# Substitutions in a minibinder against a Geovibrionaceae dual specificity protein phosphatase

Target phosphatase: MIKVSENLYVGNDTSCSMCDAEWAIVHACKTCHQKFLRYKKALPQNHPSYIVHLEKNHLFLNLVDMEKMFLPVFTHPIMKATFEFLDEQIPQRKVLIHCNQGQSRSAGLALAYMAKKNLIANADLKTAYVEFKKLYAPAQLGKGIGLYLGNFWAEVMAL

Starting minibinder, 63 residues: YRFTERELADIFMRAILDGYDPDDYAAFDRFLRRNFPRARSASSAVIRAILDEFRRDYGGRFD

Folding the sequences together gives this model.
């Protein structure tokens, strides 16, 4: 895992396994969401944890990379929940944002948060990405989250 | 039967969230016809093309 800001770390599944009970964790991956909630295929669409599940110091996101642009109807709630969780936890303890490979989903969430908090340049996604990549070299945004952040940047900054 | 990029993103994201296997054509065909009115009159070739695009977009990223 790599520290990108005070109390903020980004990583992969291996990074996740290295954290103890004193950490807060954003699980930016369907695999962790599915494993924790113990479903085989899907939760019902009206389930309160269908997209986002908060469990004490753990935030579980039903999030998978795809090449099509992520849509605001699914992704704005994910971004908002993540920003609220980070604002709550970062003052108190170390927080890891992870996904399976630590390149796209976790990087995109961390980048968006740091831009929202003015910790990196935030005029647009391109400017923010150049700065974030220097802090987190593994960053390689997939098209789905990249197109979403690019097209909805102002909305995401205003969440 | 042309689907816009936004319609395909909706289809793919819902298929992913609902855990549809891109290798299960019959389940994907039923999913499309039940949830997207424009798919109800689509030919098998159109449905196959959508599934093939879904497999390319998502197929290596099941996590």
């Amino acid at each position: 895992m790599i520290k990108v800001s005070e109390n903020l770390y980004v990583g992969n599944d291996t990074s996740c396994s290295m954290c103890d009970a004193e950490w807060a964790i954003v699980h930016a991956c369907k695999t962790c969401h599915q494993k924790f909630l113990r479903y085989k295929k899907a939760l019902p669409q009206n389930h309160p944890s269908y997209i986002v599940h908060l469990e004490k110091n753990h935030l579980f996101l039903n999030l998978v990379d795809m090449e099509k642009m992520f849509l605001p109807v699914f992704t704005h709630p994910i971004m908002k929940a993540t920003f609220e969780f980070l604002d709550e936890q970062i003052p108190q303890r170390k927080v890891l944002i992870h996904c399976n490979q630590g390149q796209s989903r976790s990087a995109g969430l961390a980048l968006a948060y740091m831009a929202k908090k003015n910790l990196i340049a935030n005029a647009d996604l391109k400017t923010a990405y150049v700065e974030f990549k220097k802090l987190y070299a593994p960053a390689q945004l997939g098209k789905g989250i990249g197109l979403y952040l690019g097209n909805f940047w102002a909305e995401v900054m205003a969440l | 039967y042309r689907f816009t990029e936004r319609e395909l993103a909706d289809i793919f994201m819902r298929a992913i969230l609902d855990g549809y296997d891109p290798d299960d054509y019959a389940a994907f065909d039923r999913f499309l016809r039940r949830n997207f009115p424009r798919a109800r009159s689509a030919s098998s070739a159109v449905i196959r093309a959508i599934l093939d695009e879904f497999r390319r977009d998502y197929g290596g990223r099941f996590d």

The site on the target consisted largely of loops. It offered a hydrophobic surface made of V64, M66, F70, L71 and F74, bordered by the charged K68 and by a more polar region around K41, Q45 and Y50.

The binder's first helix laid A9, M13, I16 and L17 against the hydrophobic surface, while its D18 formed hydrogen bonds with target Q45 and Y50. Binder E5, in the first helix, and E53, in the fourth, formed salt bridges with target K68.

All structures and outcomes described here were computed, and none was measured in an assay. Each variant was compared with its parent, the best design up to that point, and its substitutions were kept only if predicted binding improved.

## D18N and G19R

Together, D18N and G19R left predicted binding essentially unchanged. At the end of the binder's first helix, N18 kept the hydrogen bond to target Y50, lost the one to Q45 and lay against A42. In the following loop, where glycine had made little contact, R19 reached target K30 and K41 and hydrogen-bonded to Q34. Repulsion from K30 may have offset these gains, as may the loss of packing by binder Y20 and Y58.

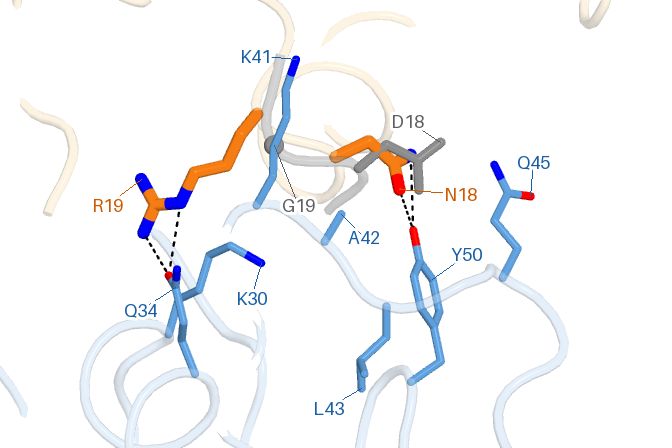
D18N and G19R near target K30, Q34, K41 and Y50, with old side chains in gray, new ones in orange and target residues in blue. Throughout, dashed lines are the polar contacts of just the one model drawn; the description keeps to bonds found in a majority of the models.

## A9Y and Y58I

The variant carrying A9Y and Y58I was predicted to impair binding. Binder A9 had fitted against target K68 and L71, and the loop residue Y58 against target V64. No reliable binding position emerged, so the new contacts were unknown. Tyrosine may have been too large for the space alanine occupied, although the loss of the ring at position 58 could also have mattered.

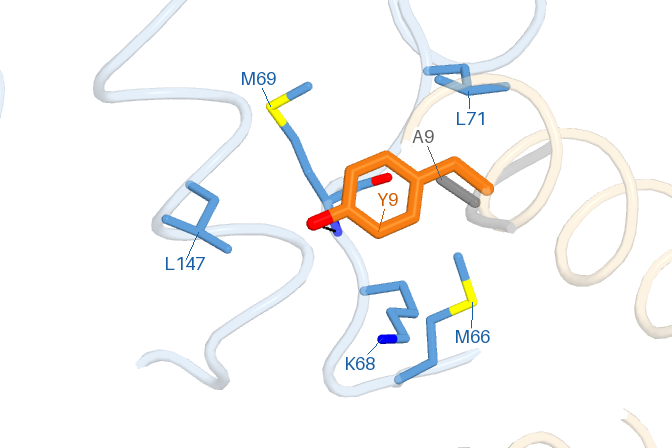
A9Y beside target K68, M69 and L71.

## E5L and D18E

Combining E5L with D18E impaired predicted binding. Leucine could not reproduce the salt bridge from binder E5 to target K68. Glutamate kept the charge of binder D18, but its extra methylene may have disturbed the hydrogen bonds to target Q45 and Y50. The modelled complex was too uncertain to show whether it did.

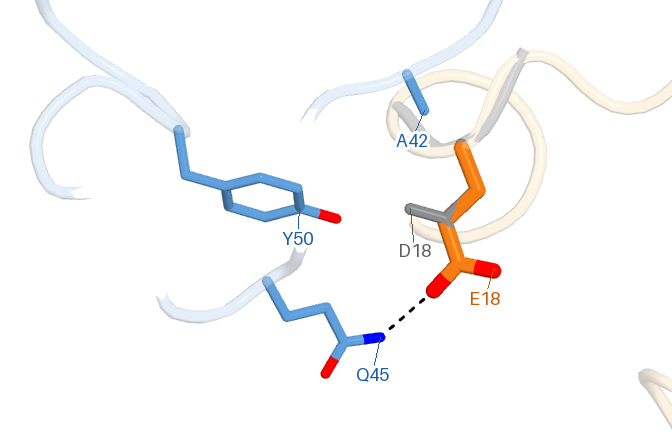
D18E with target A42, Q45 and Y50.

## M13I and D63F

Predicted binding weakened with M13I and D63F. Binder M13 had rested on target M66, F70 and F74, whereas the C-terminal D63 only grazed target T31 and N100. Isoleucine is hydrophobic but shorter and less flexible than methionine, and may have fitted poorly. The variant could not be placed with confidence, and either substitution could have been responsible.

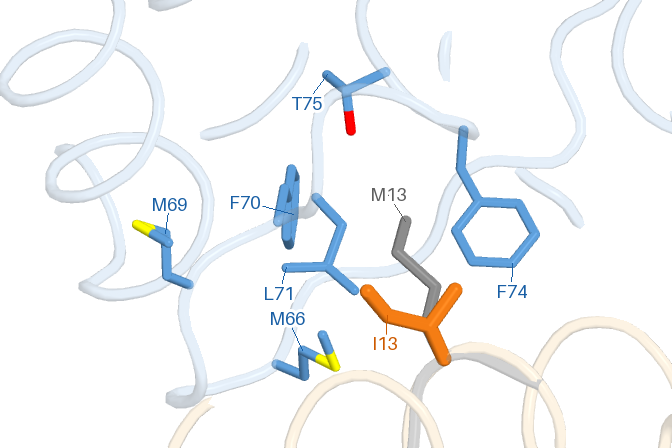
M13I among target M66, F70 and F74, with the variant superimposed on the earlier design's pose.

## L8Y and R14D

L8Y and R14D were predicted to impair binding severely. In the parent's first helix, L8 had touched target K68 and R14 had lain against target F74. Aspartate lacks the long chain and flat guanidinium group that let arginine cover an aromatic ring, and tyrosine may have crowded K68. Without a dependable model of the complex, both explanations remained tentative.

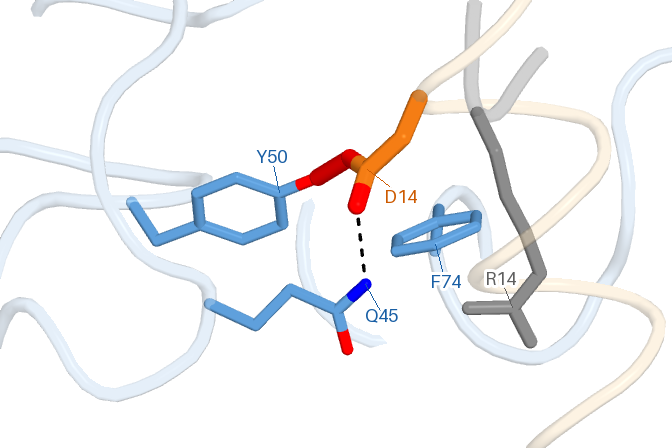
R14D near target Q45, Y50 and F74.

## M13V and R61D

The pair M13V and R61D impaired computed binding and left the binder's placement uncertain. Valine probably could not reach as far as methionine toward target M66, F70 and F74. In the binder's terminal loop, R61 had contacted target D65, so aspartate there risked bringing two negative charges together.

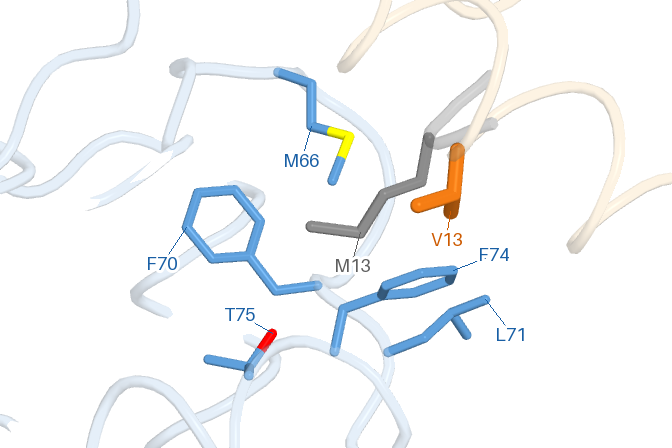
M13V facing target M66, F70 and F74.

## L8D and R14V

With L8D and R14V, binding was predicted to weaken. Both substitutions shortened first-helix side chains, which had contacted target K68 and F74 respectively. An aspartate might attract the lysine, but it offers little nonpolar surface and is unfavorable within a helix. No trustworthy arrangement of the complex was obtained to test this reading.

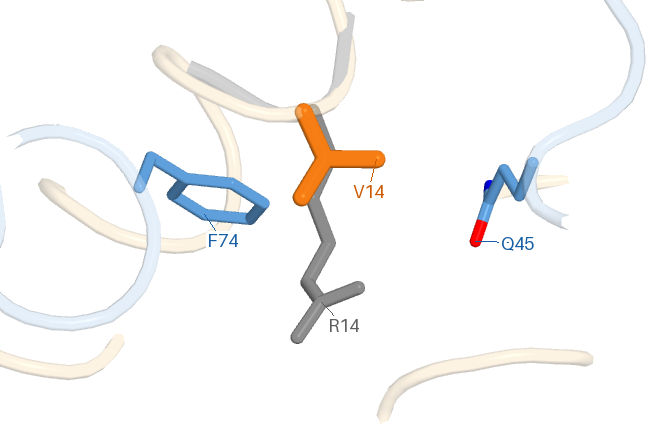
R14V with target Q45 and F74.

## F12L and Y58W

F12L and Y58W were predicted to impair binding. Binder F12 had flanked target K68, and binder Y58 had met target V64. Both positions stayed hydrophobic, which suggested that size or shape mattered at one or both, though the variant's own contacts could not be established.

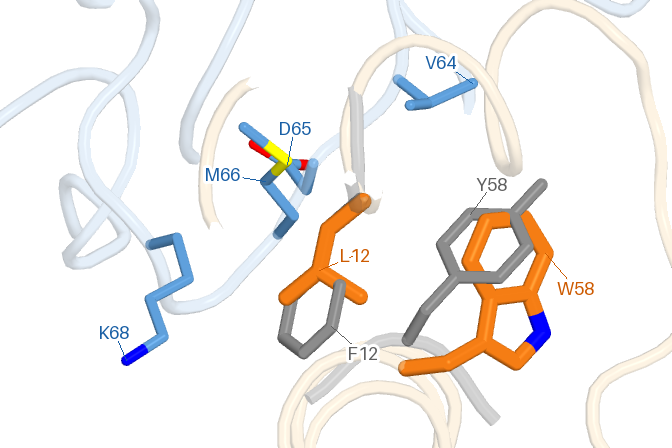
F12L and Y58W around target V64, D65, M66 and K68.

## M13A and D57E

Introducing M13A and D57E lowered predicted affinity. Alanine removed most of the side chain that had met target M66, F70 and F74. In the fourth helix, binder D57 had hydrogen-bonded to the backbone of target E67 and K68, a geometry that the longer glutamate might not preserve. The variant's binding mode remained unresolved.

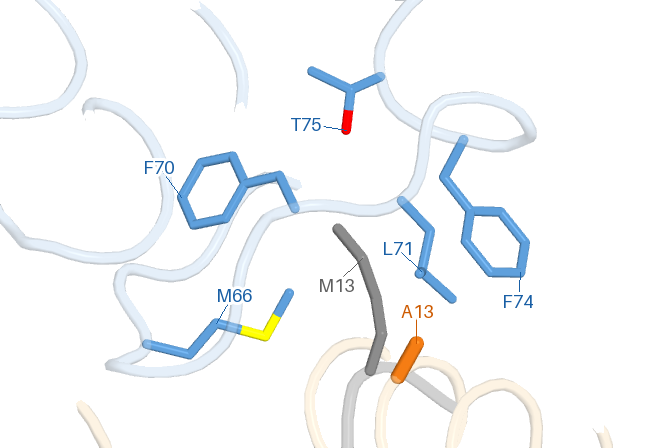
M13A opposite target M66, F70 and F74.

## M13Q and D63N

M13Q and D63N were predicted to improve binding greatly, and this variant became the parent. Binder Q13 retained methionine's packing against target M66, F70 and F74, and added hydrogen bonds to T75 and the backbone of L71. Glutamine has a similar reach to methionine, and its amide apparently suited the polar groups within this hydrophobic patch.

At the C terminus, previously almost free, N63 lay against target N100 and R105 and hydrogen-bonded to R105 and, through its backbone, to Q101. The backbone of binder L17 gained a bond to target N62. Binder D57 left target M66 and now bonded to the E67 backbone through its own backbone, while binder D18 traded its bond to target Q45 for contact with A42. The shares of the two substitutions in the gain could not be separated.

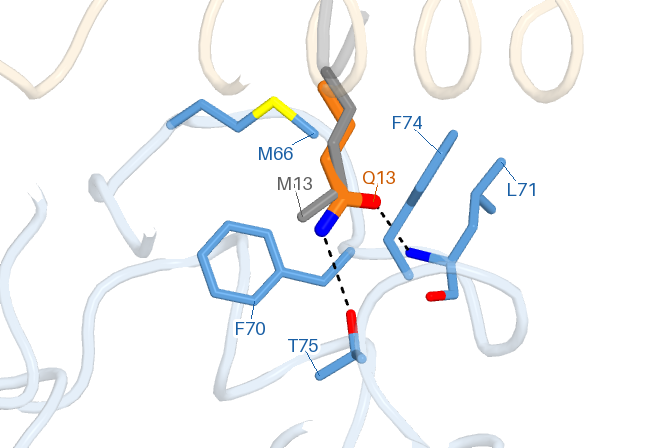
M13Q with target M66, F70, L71, F74 and T75.

## Y20F and N63K

Relative to the new parent, Y20F and N63K impaired predicted binding. Lacking the hydroxyl, binder F20 no longer held tyrosine's contact with target K41. Binder K63 made only a backbone hydrogen bond to target R105, whose positive charge may have repelled the lysine. Binder D57 and G59 also lost their backbone bonds to target E67 and D65, and D57 lost a salt bridge to target K68.

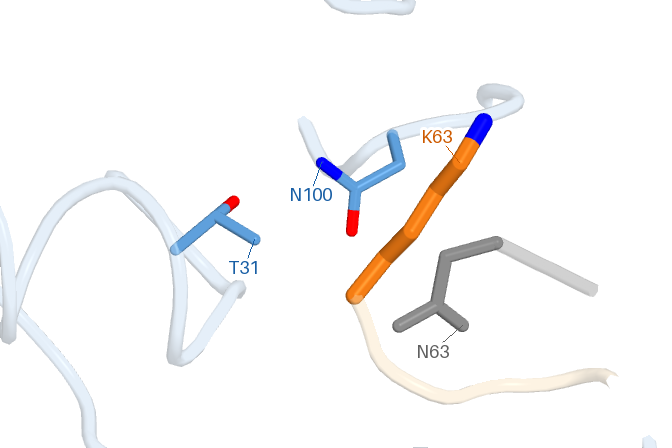
N63K near target T31 and N100, with the old binder superimposed on the new pose.

## A9I and I16L

A large loss of predicted binding followed A9I and I16L. Binder I9 touched target K68 as well as L71, and L16 kept isoleucine's contacts with target V64 and M66, so local packing did not explain the result. Elsewhere, binder Q13 lost its bond to target T75, and the backbone bonds from binder D57 and G59 disappeared. The altered shapes may have shifted the helix enough to disturb these bonds.

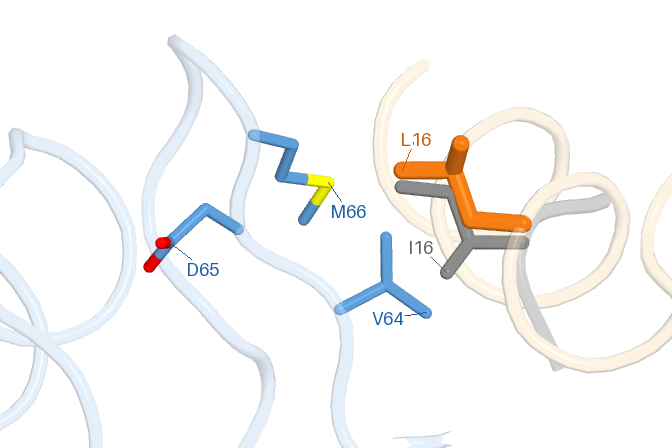
I16L beside target V64, D65 and M66.

## D18Q and Y20W

D18Q and Y20W were predicted to impair binding sharply. Binder D18 had touched target A42 and hydrogen-bonded to Y50, but Q18 only brushed this region, and W20 did not keep tyrosine's contact with target K41. This edge of the site seemed to accommodate the larger pair poorly. Hydrogen bonds from binder D57, G59 and N63 were lost as well.

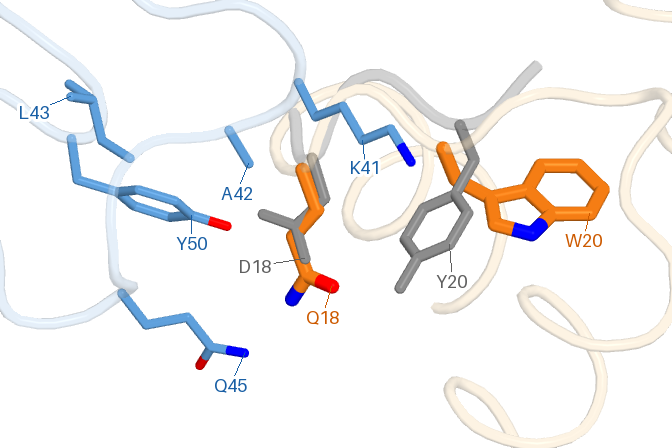
D18Q and Y20W near target K41, A42, Q45 and Y50.

## D10M and R14F

The combination of D10M and R14F weakened modelled binding. Binder M10 extended aspartate's contact with target L71 to V73 and F74, while F14 extended arginine's contact with target F74 to Q45 and Y50. The broader packing may have been outweighed by losses elsewhere, since binder D57 exchanged its salt bridge to target K68 for a bond to that residue's backbone, and binder G59 lost its bond to target D65.

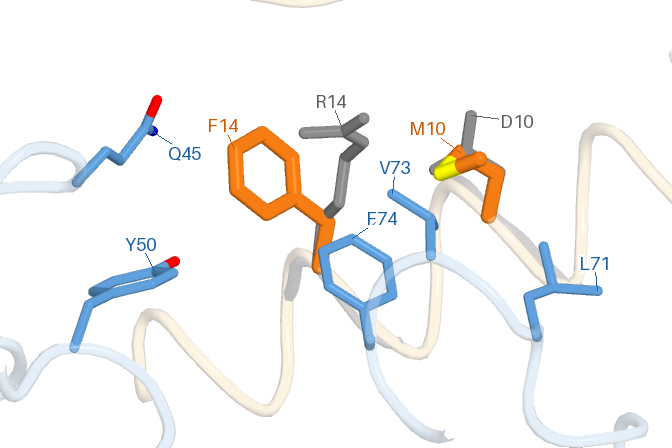
D10M and R14F with target Y50, L71, V73 and F74.

## E5A and F62W

E5A and F62W impaired predicted binding. Alanine removed the salt bridge from binder E5 to target K68 and made no lasting contact. In the terminal loop, W62 remained as peripheral as phenylalanine had been. The missing charge pair was a plausible cause, and a new bond between the backbones of binder N63 and target Q101 apparently did not compensate.

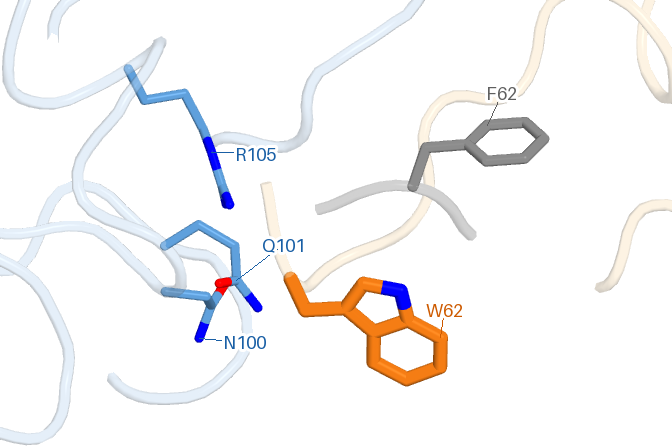
F62W near target N100, Q101 and R105, with the old binder superimposed on the new pose.

## R14V and D57H

Predicted binding fell steeply with R14V and D57H, and no convincing complex emerged. Binder R14 had covered target F74, while D57 had bonded to the backbone of target E67 and paired with K68. Histidine, bulkier and mostly neutral, could not replace that salt bridge. Valine may also have contributed, since it had appeared in an earlier unfavorable pair.

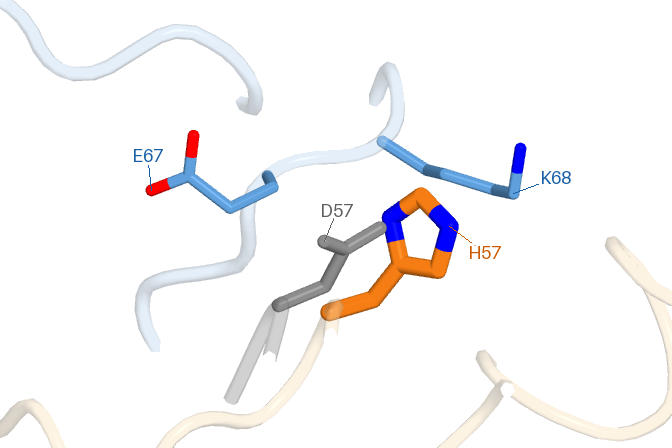
D57H beside target E67 and K68.

## F12E and Y58A

The substitutions F12E and Y58A were predicted to impair binding. Binder E12 stayed against target K68 and added a salt bridge, whereas A58 gave up tyrosine's light contact with target V64 and D65. Binder L17 separated from target Y50, and the backbone bonds from binder D57 and G59 were lost. Another acid probably offered little to a lysine that already had acidic partners.

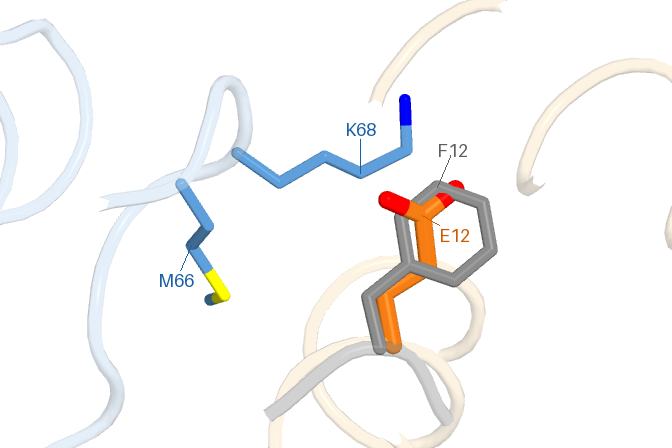
F12E with target M66 and K68.

## R6V and N63D

R6V and N63D were predicted to improve binding, and both were kept. In the first helix, V6 only skimmed target L71, against which arginine had rested, so its contacts suggested no benefit. Binder D63 stayed against target N100 and replaced asparagine's hydrogen bonds with a salt bridge to R105. That charge pairing may have helped, although neither substitution was tested alone.

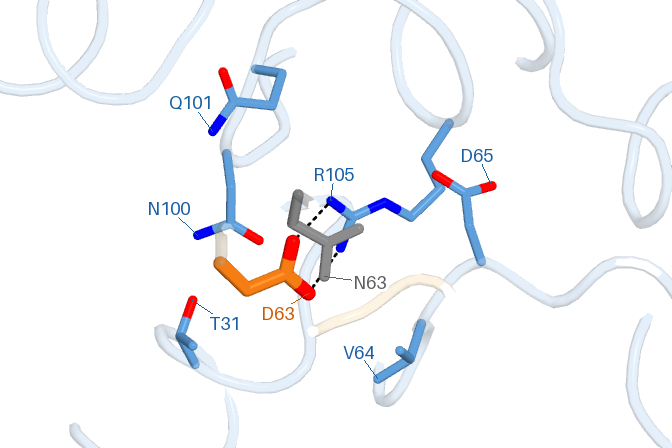
N63D near target N100, Q101 and R105.

## The design carrying R6V and M13Q

Best design overall: YRFTEVELADIFQRAILDGYDPDDYAAFDRFLRRNFPRARSASSAVIRAILDEFRRDYGGRFD

This design had a confidently modelled interface and was predicted to bind far better than the starting one. Because position 63 had returned to aspartate, only R6V and M13Q distinguished the two, so the overall gain did not require N63. The hydrogen bonds of binder Q13 offered the likeliest explanation, though a contribution from V6 could not be excluded.

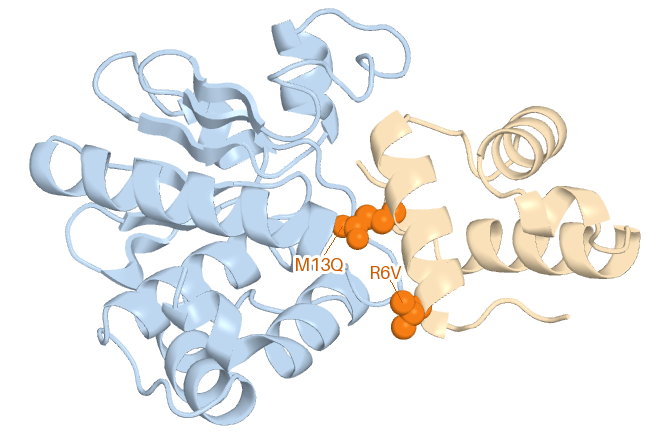
The whole complex, with the target in pale blue, the binder in pale orange and side chains that differ from the start as orange spheres.

## What the target wants from a binder

The predictions favored a first helix fitted closely to the target's hydrophobic surface, with a small A9 against target L71, I16 against V64 and M66, and R14 and L17 against F74. At binder position 13 they favored glutamine, long enough to pack and able to hydrogen-bond to target L71 and T75.

Around this core, they favored enclosing target K68 with the binder's nonpolar L8 and F12 and acidic E5, E53 and D57. Backbone bonds from binder D57 and G59 to target E67 and D65 also appeared important, since their loss recurred in variants with weaker predicted binding. At the edges, the preferred design placed binder D18 by target Y50, Y20 by K41 and an acid at position 63 by R105.

Because substitutions came in pairs, the lessons on what to avoid remained inferences. The predictions disfavored variants with bulk at binder position 9, short or β-branched residues at 13, longer residues at 18, or replacements for E5, R14, Y20, D57 or Y58. Added packing or an extra salt bridge did not suffice when existing polar contacts were lost.